Engineer: The target is a DUF4142 domain-containing protein.

Target sequence: MHALPGVLCALLLSLSHAPMACAQSQALPHPPTAASAASPPAVTLVHKLPQADADFLHDAIQQCLTNAQSSQLALETSRDTQVKNLAQQILTQHAKTRDQLVTLAMAKGVEVPTTPSLTQKARLMMLSMRDGGSFDKDYIRSWAIAANEAAVELFQKAAAEADDNDVRALAKEAVPAMQHAVELARSLQLSNAQSKADN

Starting minibinder: MKIELTPEELEALIKEMEKKFDQSPEDFDDLIDFLGEHPADEDFEPPPGLSEEGKKMYAYVALYLLYEQMPPEEFEEFLEKFKKKLKKK

A model of the two together, with the target as the first chain:
Amino acid sequence: MHALPGVLCALLLSLSHAPMACAQSQALPHPPTAASAASPPAVTLVHKLPQADADFLHDAIQQCLTNAQSSQLALETSRDTQVKNLAQQILTQHAKTRDQLVTLAMAKGVEVPTTPSLTQKARLMMLSMRDGGSFDKDYIRSWAIAANEAAVELFQKAAAEADDNDVRALAKEAVPAMQHAVELARSLQLSNAQSKADN
Amino acid sequence: MKIELTPEELEALIKEMEKKFDQSPEDFDDLIDFLGEHPADEDFEPPPGLSEEGKKMYAYVALYLLYEQMPPEEFEEFLEKFKKKLKKK
């Protein structure tokens, strides 16, 4: 029997551990902020990135973190072996890409986000409340396809437009794996639709 | 890893959405059904067996996501449609 007694969803019960409230709407989403405009401590490295390049690193890290978390949830929730295989590939790819982005951000003196944004957490919570085929359908459509397509667009823009050579190169390198994940997800979505039609 | 809003984040989100909504519905099933009819998110079906507090939480989190995804004018039109539907009850 599913343990969803009608009091609160599992997410509320899990709130007994109260981490710091970081991604709240009342706080500025970023400190003011233009930390590059504030004189950071002397340990900040030599070259300041253009704001657009720094924004890409920040947003890309959050996107990779969030996409990895949705895939980890799929590994824990789905009973479909093909969905789990897809989720494992996406998790591995986004974790690798996140590590590369974090390394670069630190080398360039860019603040590294460690949590999803409030909106990303809300979307993950909505996914986490599903199970069975409803979970699998939402994961494939909204996360494996849509979120990875958004990541492709973000990274392709940086690959074309970033001023920093290392940012451009990293963004270009990451795109093929994300595109492949979308292709796999679309194939799985199509196969699932065909199975229902043959029924 | 657990994916969750802190109690403070959840309360702040609910307060913000209640403020935009202007008043709470008496029955969150109506808000949930109305959210499910919106073309932007076909998957607003809550888990079965939610308490009334669980339904409130689910409905306002879903409303917040629509608020974040939609152009502001479209969101205001969406809210006005629902407010009119409630007044007719």

Analyst: All structures and changes in binding here are computer predictions, not laboratory measurements.

Engineer: The first trial makes the binder swaps Glu8His and Tyr64Leu. What happens?

Analyst: Glu8 has no steady target contact, while Tyr64 rests against the target's Leu118, Thr119 and Ala122 and hydrogen-bonds to Thr119. The variant ranks far lower than the start, with no reliable placement on the target. Losing the ring is the likelier cause, though the swaps are not separated.

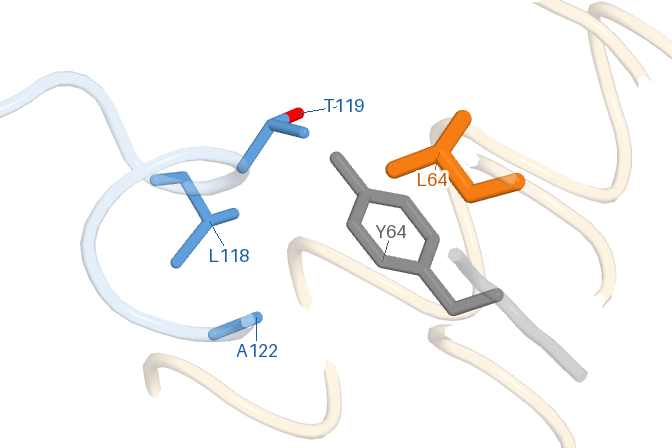
Binder swap Tyr64Leu, with the old side chain gray, the new one orange, and target Leu118, Thr119 and Ala122 blue. Each close-up shows one of several predicted models, with close polar atoms joined by dashes; the text goes by what most predictions agree on, which may be fewer bonds.

Engineer: What about Thr6Val, Tyr58Gln and Tyr64His?

Analyst: Thr6, in a loop, has no lasting partner. Tyr58 shares helix 3 with Tyr64 and lies against target Met126 and Met129. This also ranks far lower, and its position is uncertain. Two more polar side chains probably suit this largely nonpolar surface poorly.

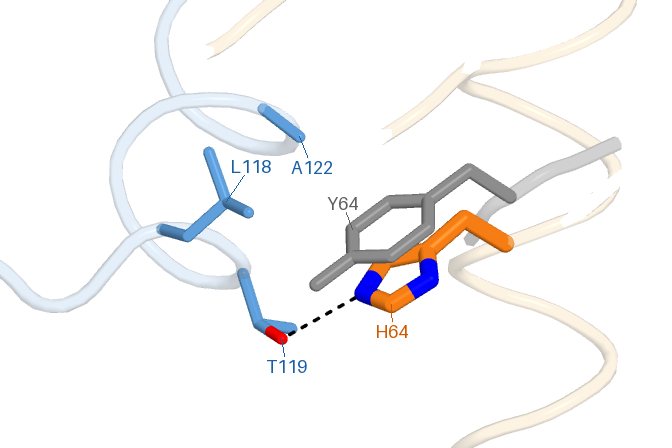
Tyr64His beside target Leu118, Thr119 and Ala122.

Engineer: And Gly54Lys with Gln69Glu, both in binder helix 3?

Analyst: Neither original residue touches the target consistently. The pair ranks higher and becomes the best design so far. Lys54 finds no steady partner, and Glu69 only grazes target Arg123. The binder shifts: its Ile3 trades target Leu73 and Leu124 for Pro116 and Lys121, and its Asp43 gains a salt bridge to target Lys137. An acid near arginine may help, but neither swap can be credited alone.

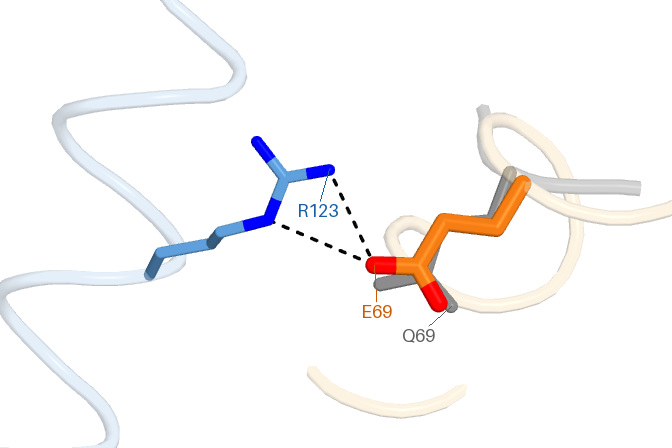
Gln69Glu beside target Arg123.

Engineer: With those carried forward, what does Tyr58Trp do?

Analyst: It replaces the ring lying on target Met126 and Met129, and the rank is about unchanged, so it is not kept. Tryptophan retains both methionines and reaches target Arg130. Other contacts come and go, including loss of the bridge to target Lys137, which may offset the extra packing.

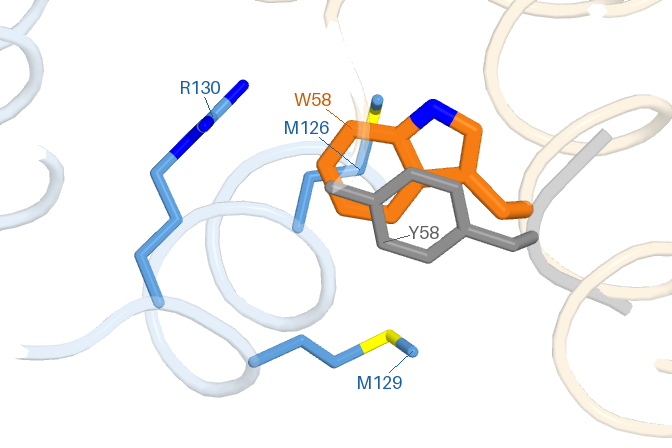
Tyr58Trp with target Met126, Met129 and Arg130.

Engineer: How do Val61Gly, Ala62Ser and Tyr64Phe fare together?

Analyst: In helix 3, Val61 sits against target Ala122, Met125 and Met126, Ala62 brushes Met126, and Tyr64 hydrogen-bonds to Thr119. The trio ranks far lower. In a shifted pose, Gly61 and Ser62 hardly reach Met126, while Phe64 keeps Thr119 and Ala122. I suspect the glycine, which removes central packing and tends to loosen helices, but it is not isolated.

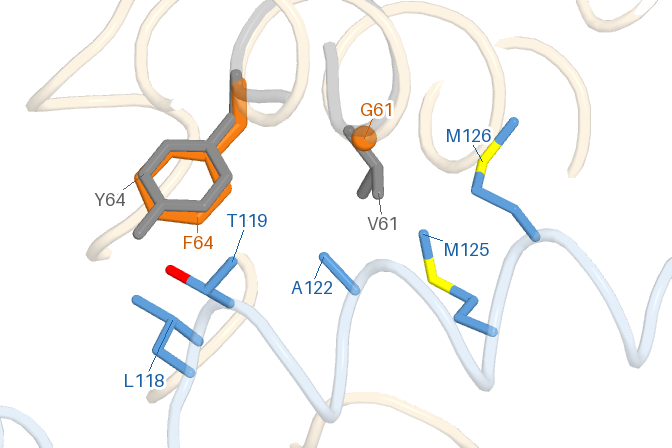
Tyr64Phe and Val61Gly with target Leu118, Thr119, Ala122, Met125 and Met126, the old binder overlaid on the new pose.

Engineer: What about Leu65Asp alone?

Analyst: Leu65, in helix 3, contacts target Ala122 and Arg123. The variant ranks about level with the best design so far, so leucine stays. Aspartate forms a salt bridge with Arg123, but the binder moves and its Val61 loses Ala122. The charge pair may simply compensate for lost packing.

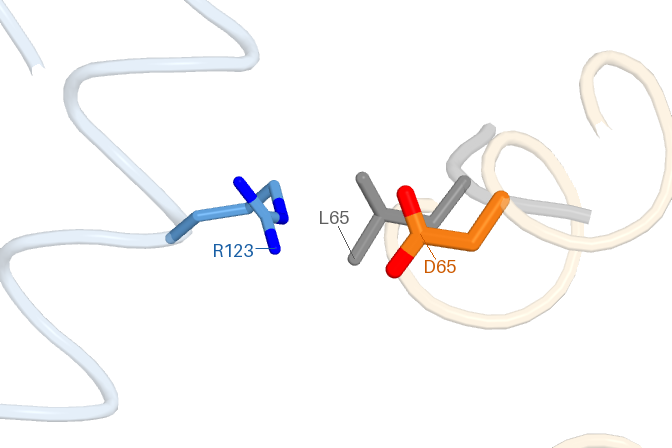
Leu65Asp near target Arg123, the old binder overlaid on the new pose.

Engineer: And Glu9Ser, in binder helix 1?

Analyst: Glu9 leans on target Leu118 and forms a salt bridge with Lys121. This single swap ranks far lower and leaves no dependable pose. Serine is short and uncharged, so it probably supplies neither interaction.

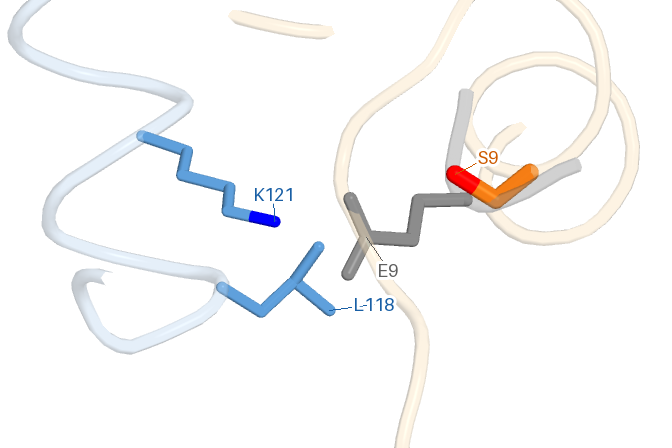
Glu9Ser with target Leu118 and Lys121, the variant overlaid on the earlier pose.

Engineer: What comes of Asp43Trp, Pro47Ile and Val61Trp?

Analyst: In a binder loop, Asp43 pairs with target Lys137 and Arg141, and Pro47 touches Met129. Val61 faces target Ala122, Met125 and Met126. The result ranks far lower, without a trustworthy placement. Tryptophan may be too bulky at position 61, though lost salt bridges or a reshaped loop could also be responsible.

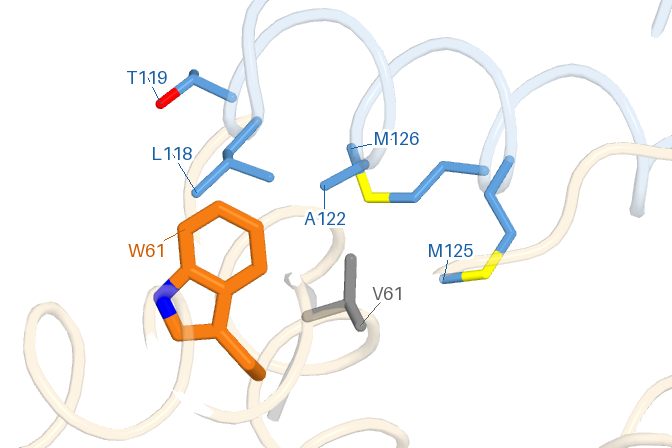
Val61Trp among target Leu118, Thr119, Ala122, Met125 and Met126.

Engineer: How about Glu9Trp, Glu42Trp and Tyr64Gln?

Analyst: Loop residue Glu42 has no regular partner, whereas Glu9 bridges to target Lys121 and Tyr64 covers Leu118, Thr119 and Ala122. This trial ranks far lower, and no convincing complex emerges. Given the serine result, losing Glu9 might be enough by itself.

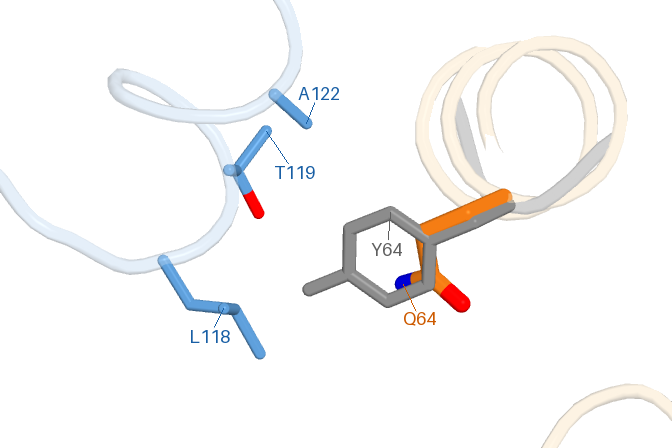
Tyr64Gln with target Leu118, Thr119 and Ala122, the variant overlaid on the earlier pose.

Engineer: And Glu9Lys with Glu68Gln?

Analyst: Glu9 holds that bridge to target Lys121, and Glu68, in helix 3, just skims Thr119. The pair ranks far lower, with the binder's position unresolved. Lysine would put a positive charge beside Lys121, consistent with a need for an acid here, although the second swap may contribute.

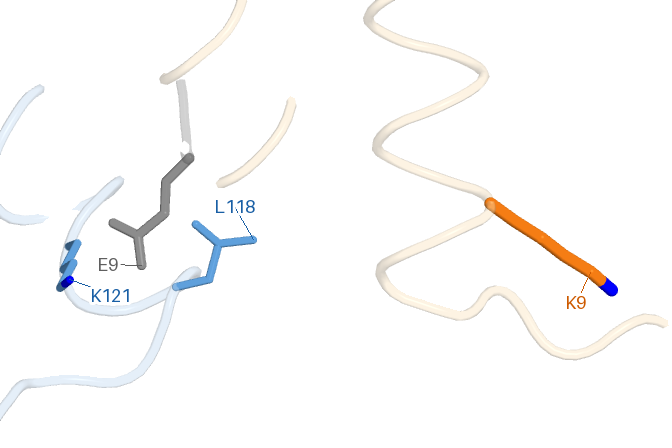
Glu9Lys with target Leu118 and Lys121, the variant overlaid on the earlier pose.

Engineer: What do the loop swaps Met1Ile, Leu5Val and Glu42Trp do?

Analyst: Met1 grazes the target's Gln69, Leu5 lies against its Leu118 and Lys121, and Glu42 has no steady contact. Together the swaps rank far lower. The binder shifts, with Ile1 meeting target Gln69 and Leu73 and making a backbone hydrogen bond to Glu76. Val5 touches target Met125 instead of leucine's partners, and Trp42 stays unengaged. Shortening Leu5 may be the cost, but that is not isolated.

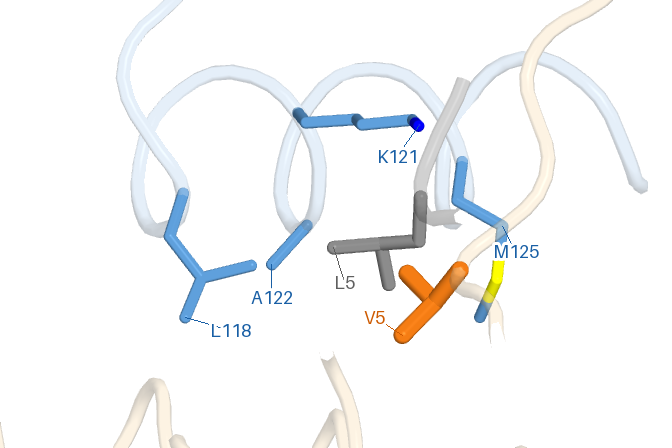
Leu5Val with target Leu118, Lys121, Ala122 and Met125.

Engineer: What about Tyr64Phe by itself?

Analyst: Tyrosine packs against target Leu118, Thr119 and Ala122 and hydrogen-bonds to Thr119. The rank hardly moves, and tyrosine stays. Despite a shifted pose, phenylalanine keeps that packing without the hydrogen bond, suggesting that the ring matters more than the hydroxyl. It also points to Val61Gly or Ala62Ser in the earlier trio's fall.

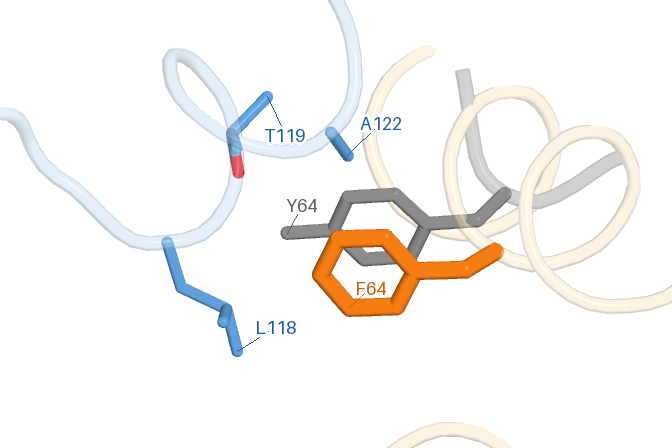
Tyr64Phe beside target Leu118, Thr119 and Ala122.

Engineer: How do Gly36Asn, His38Glu and Tyr58Trp fare?

Analyst: Gly36 in helix 2 and His38 in a loop have no steady target contacts, while Tyr58 lies on target Met126 and Met129. This combination ranks higher, and all three swaps join the best design so far. Trp58 again adds target Arg130, while Asn36 and Glu38 remain unengaged. Since Tyr58Trp alone made little difference, one or both companions seem to matter, but the contacts do not explain how.

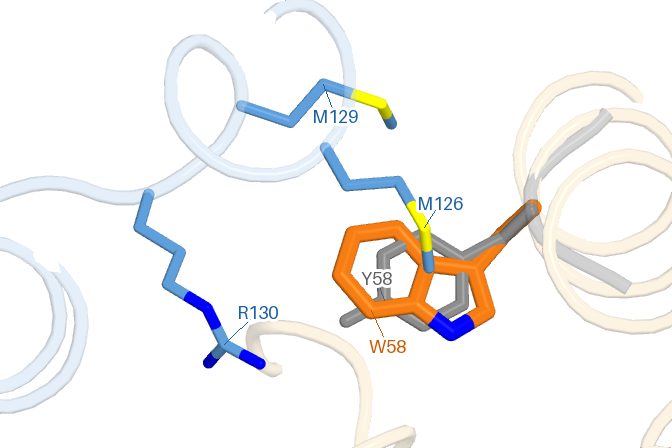
Tyr58Trp with target Met126, Met129 and Arg130, the old binder overlaid on the new pose.

Engineer: And Leu65Val on that design?

Analyst: Leu65 now rests only on target Arg123. Valine ranks higher and is kept. It holds the same contact, while binder Glu42 gains a salt bridge to Arg123, and binder Ala62 and Glu68 settle against target Met126 and Thr119, respectively. A smaller side chain that is still nonpolar may let its neighbours approach more closely.

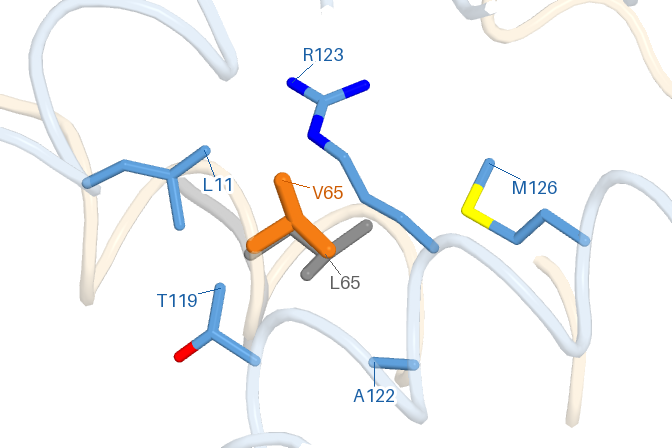
Leu65Val with target Thr119, Ala122, Arg123 and Met126.

Engineer: What about Pro46Glu with Ala62Val?

Analyst: Loop residue Pro46 has no consistent contact, and Ala62 sits against target Met126. The variant ranks far lower. Val62 still meets Met126 and Glu46 finds no partner, but the binder shifts and its Glu42 leaves target Arg123 for Arg141. Valine may crowd the interface, or losing proline may loosen the loop.

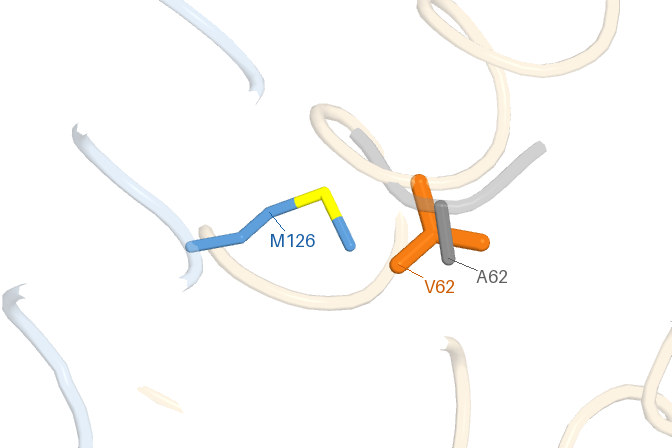
Ala62Val beside target Met126.

Engineer: Which design is best overall?

Analyst: The one carrying Gly36Asn, His38Glu, Gly54Lys, Tyr58Trp, Leu65Val and Gln69Glu. It ranks far higher than the start, and its interface is confidently predicted.

Final sequence: MKIELTPEELEALIKEMEKKFDQSPEDFDDLIDFLNEEPADEDFEPPPGLSEEKKKMWAYVALYVLYEEMPPEEFEEFLEKFKKKLKKK

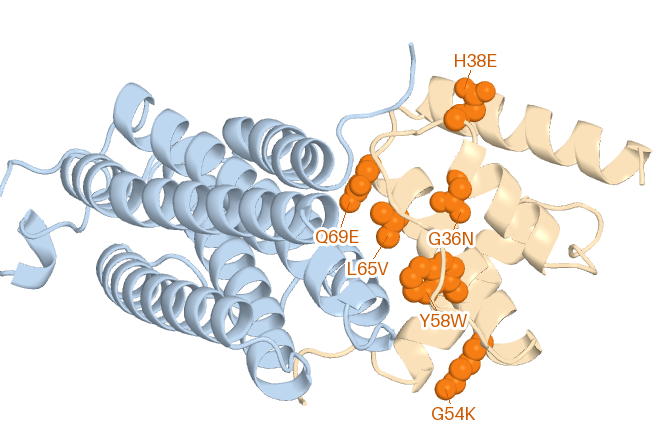
The final complex, with the target pale blue, the binder pale orange and side chains that differ from the start as orange spheres.

Engineer: So what does this target want from a binder?

Analyst: The predictions favor a nonpolar face against the target helix running from Leu118 to Met129. Binder helix 3 supplies much of it, with aromatic rings at 58 and 64 and compact side chains at 61, 62 and 65. Binder Leu5 extends that packing, while Phe44, Pro47 and Met57 help cover the target's methionines.

Around this patch, they favor acids facing the target's positive charges. Binder Glu9, opposite target Lys121, has the clearest support. In the final model, binder Glu42 and Glu69 also pair with target Arg123, and binder Asp43 with target Arg130.

Above all, the predictions argue against giving up Glu9. They also disfavor leucine, histidine or glutamine at 64, glutamine at 58, glycine or tryptophan at 61, and valine at 5 or 62, though those warnings all come from combined swaps.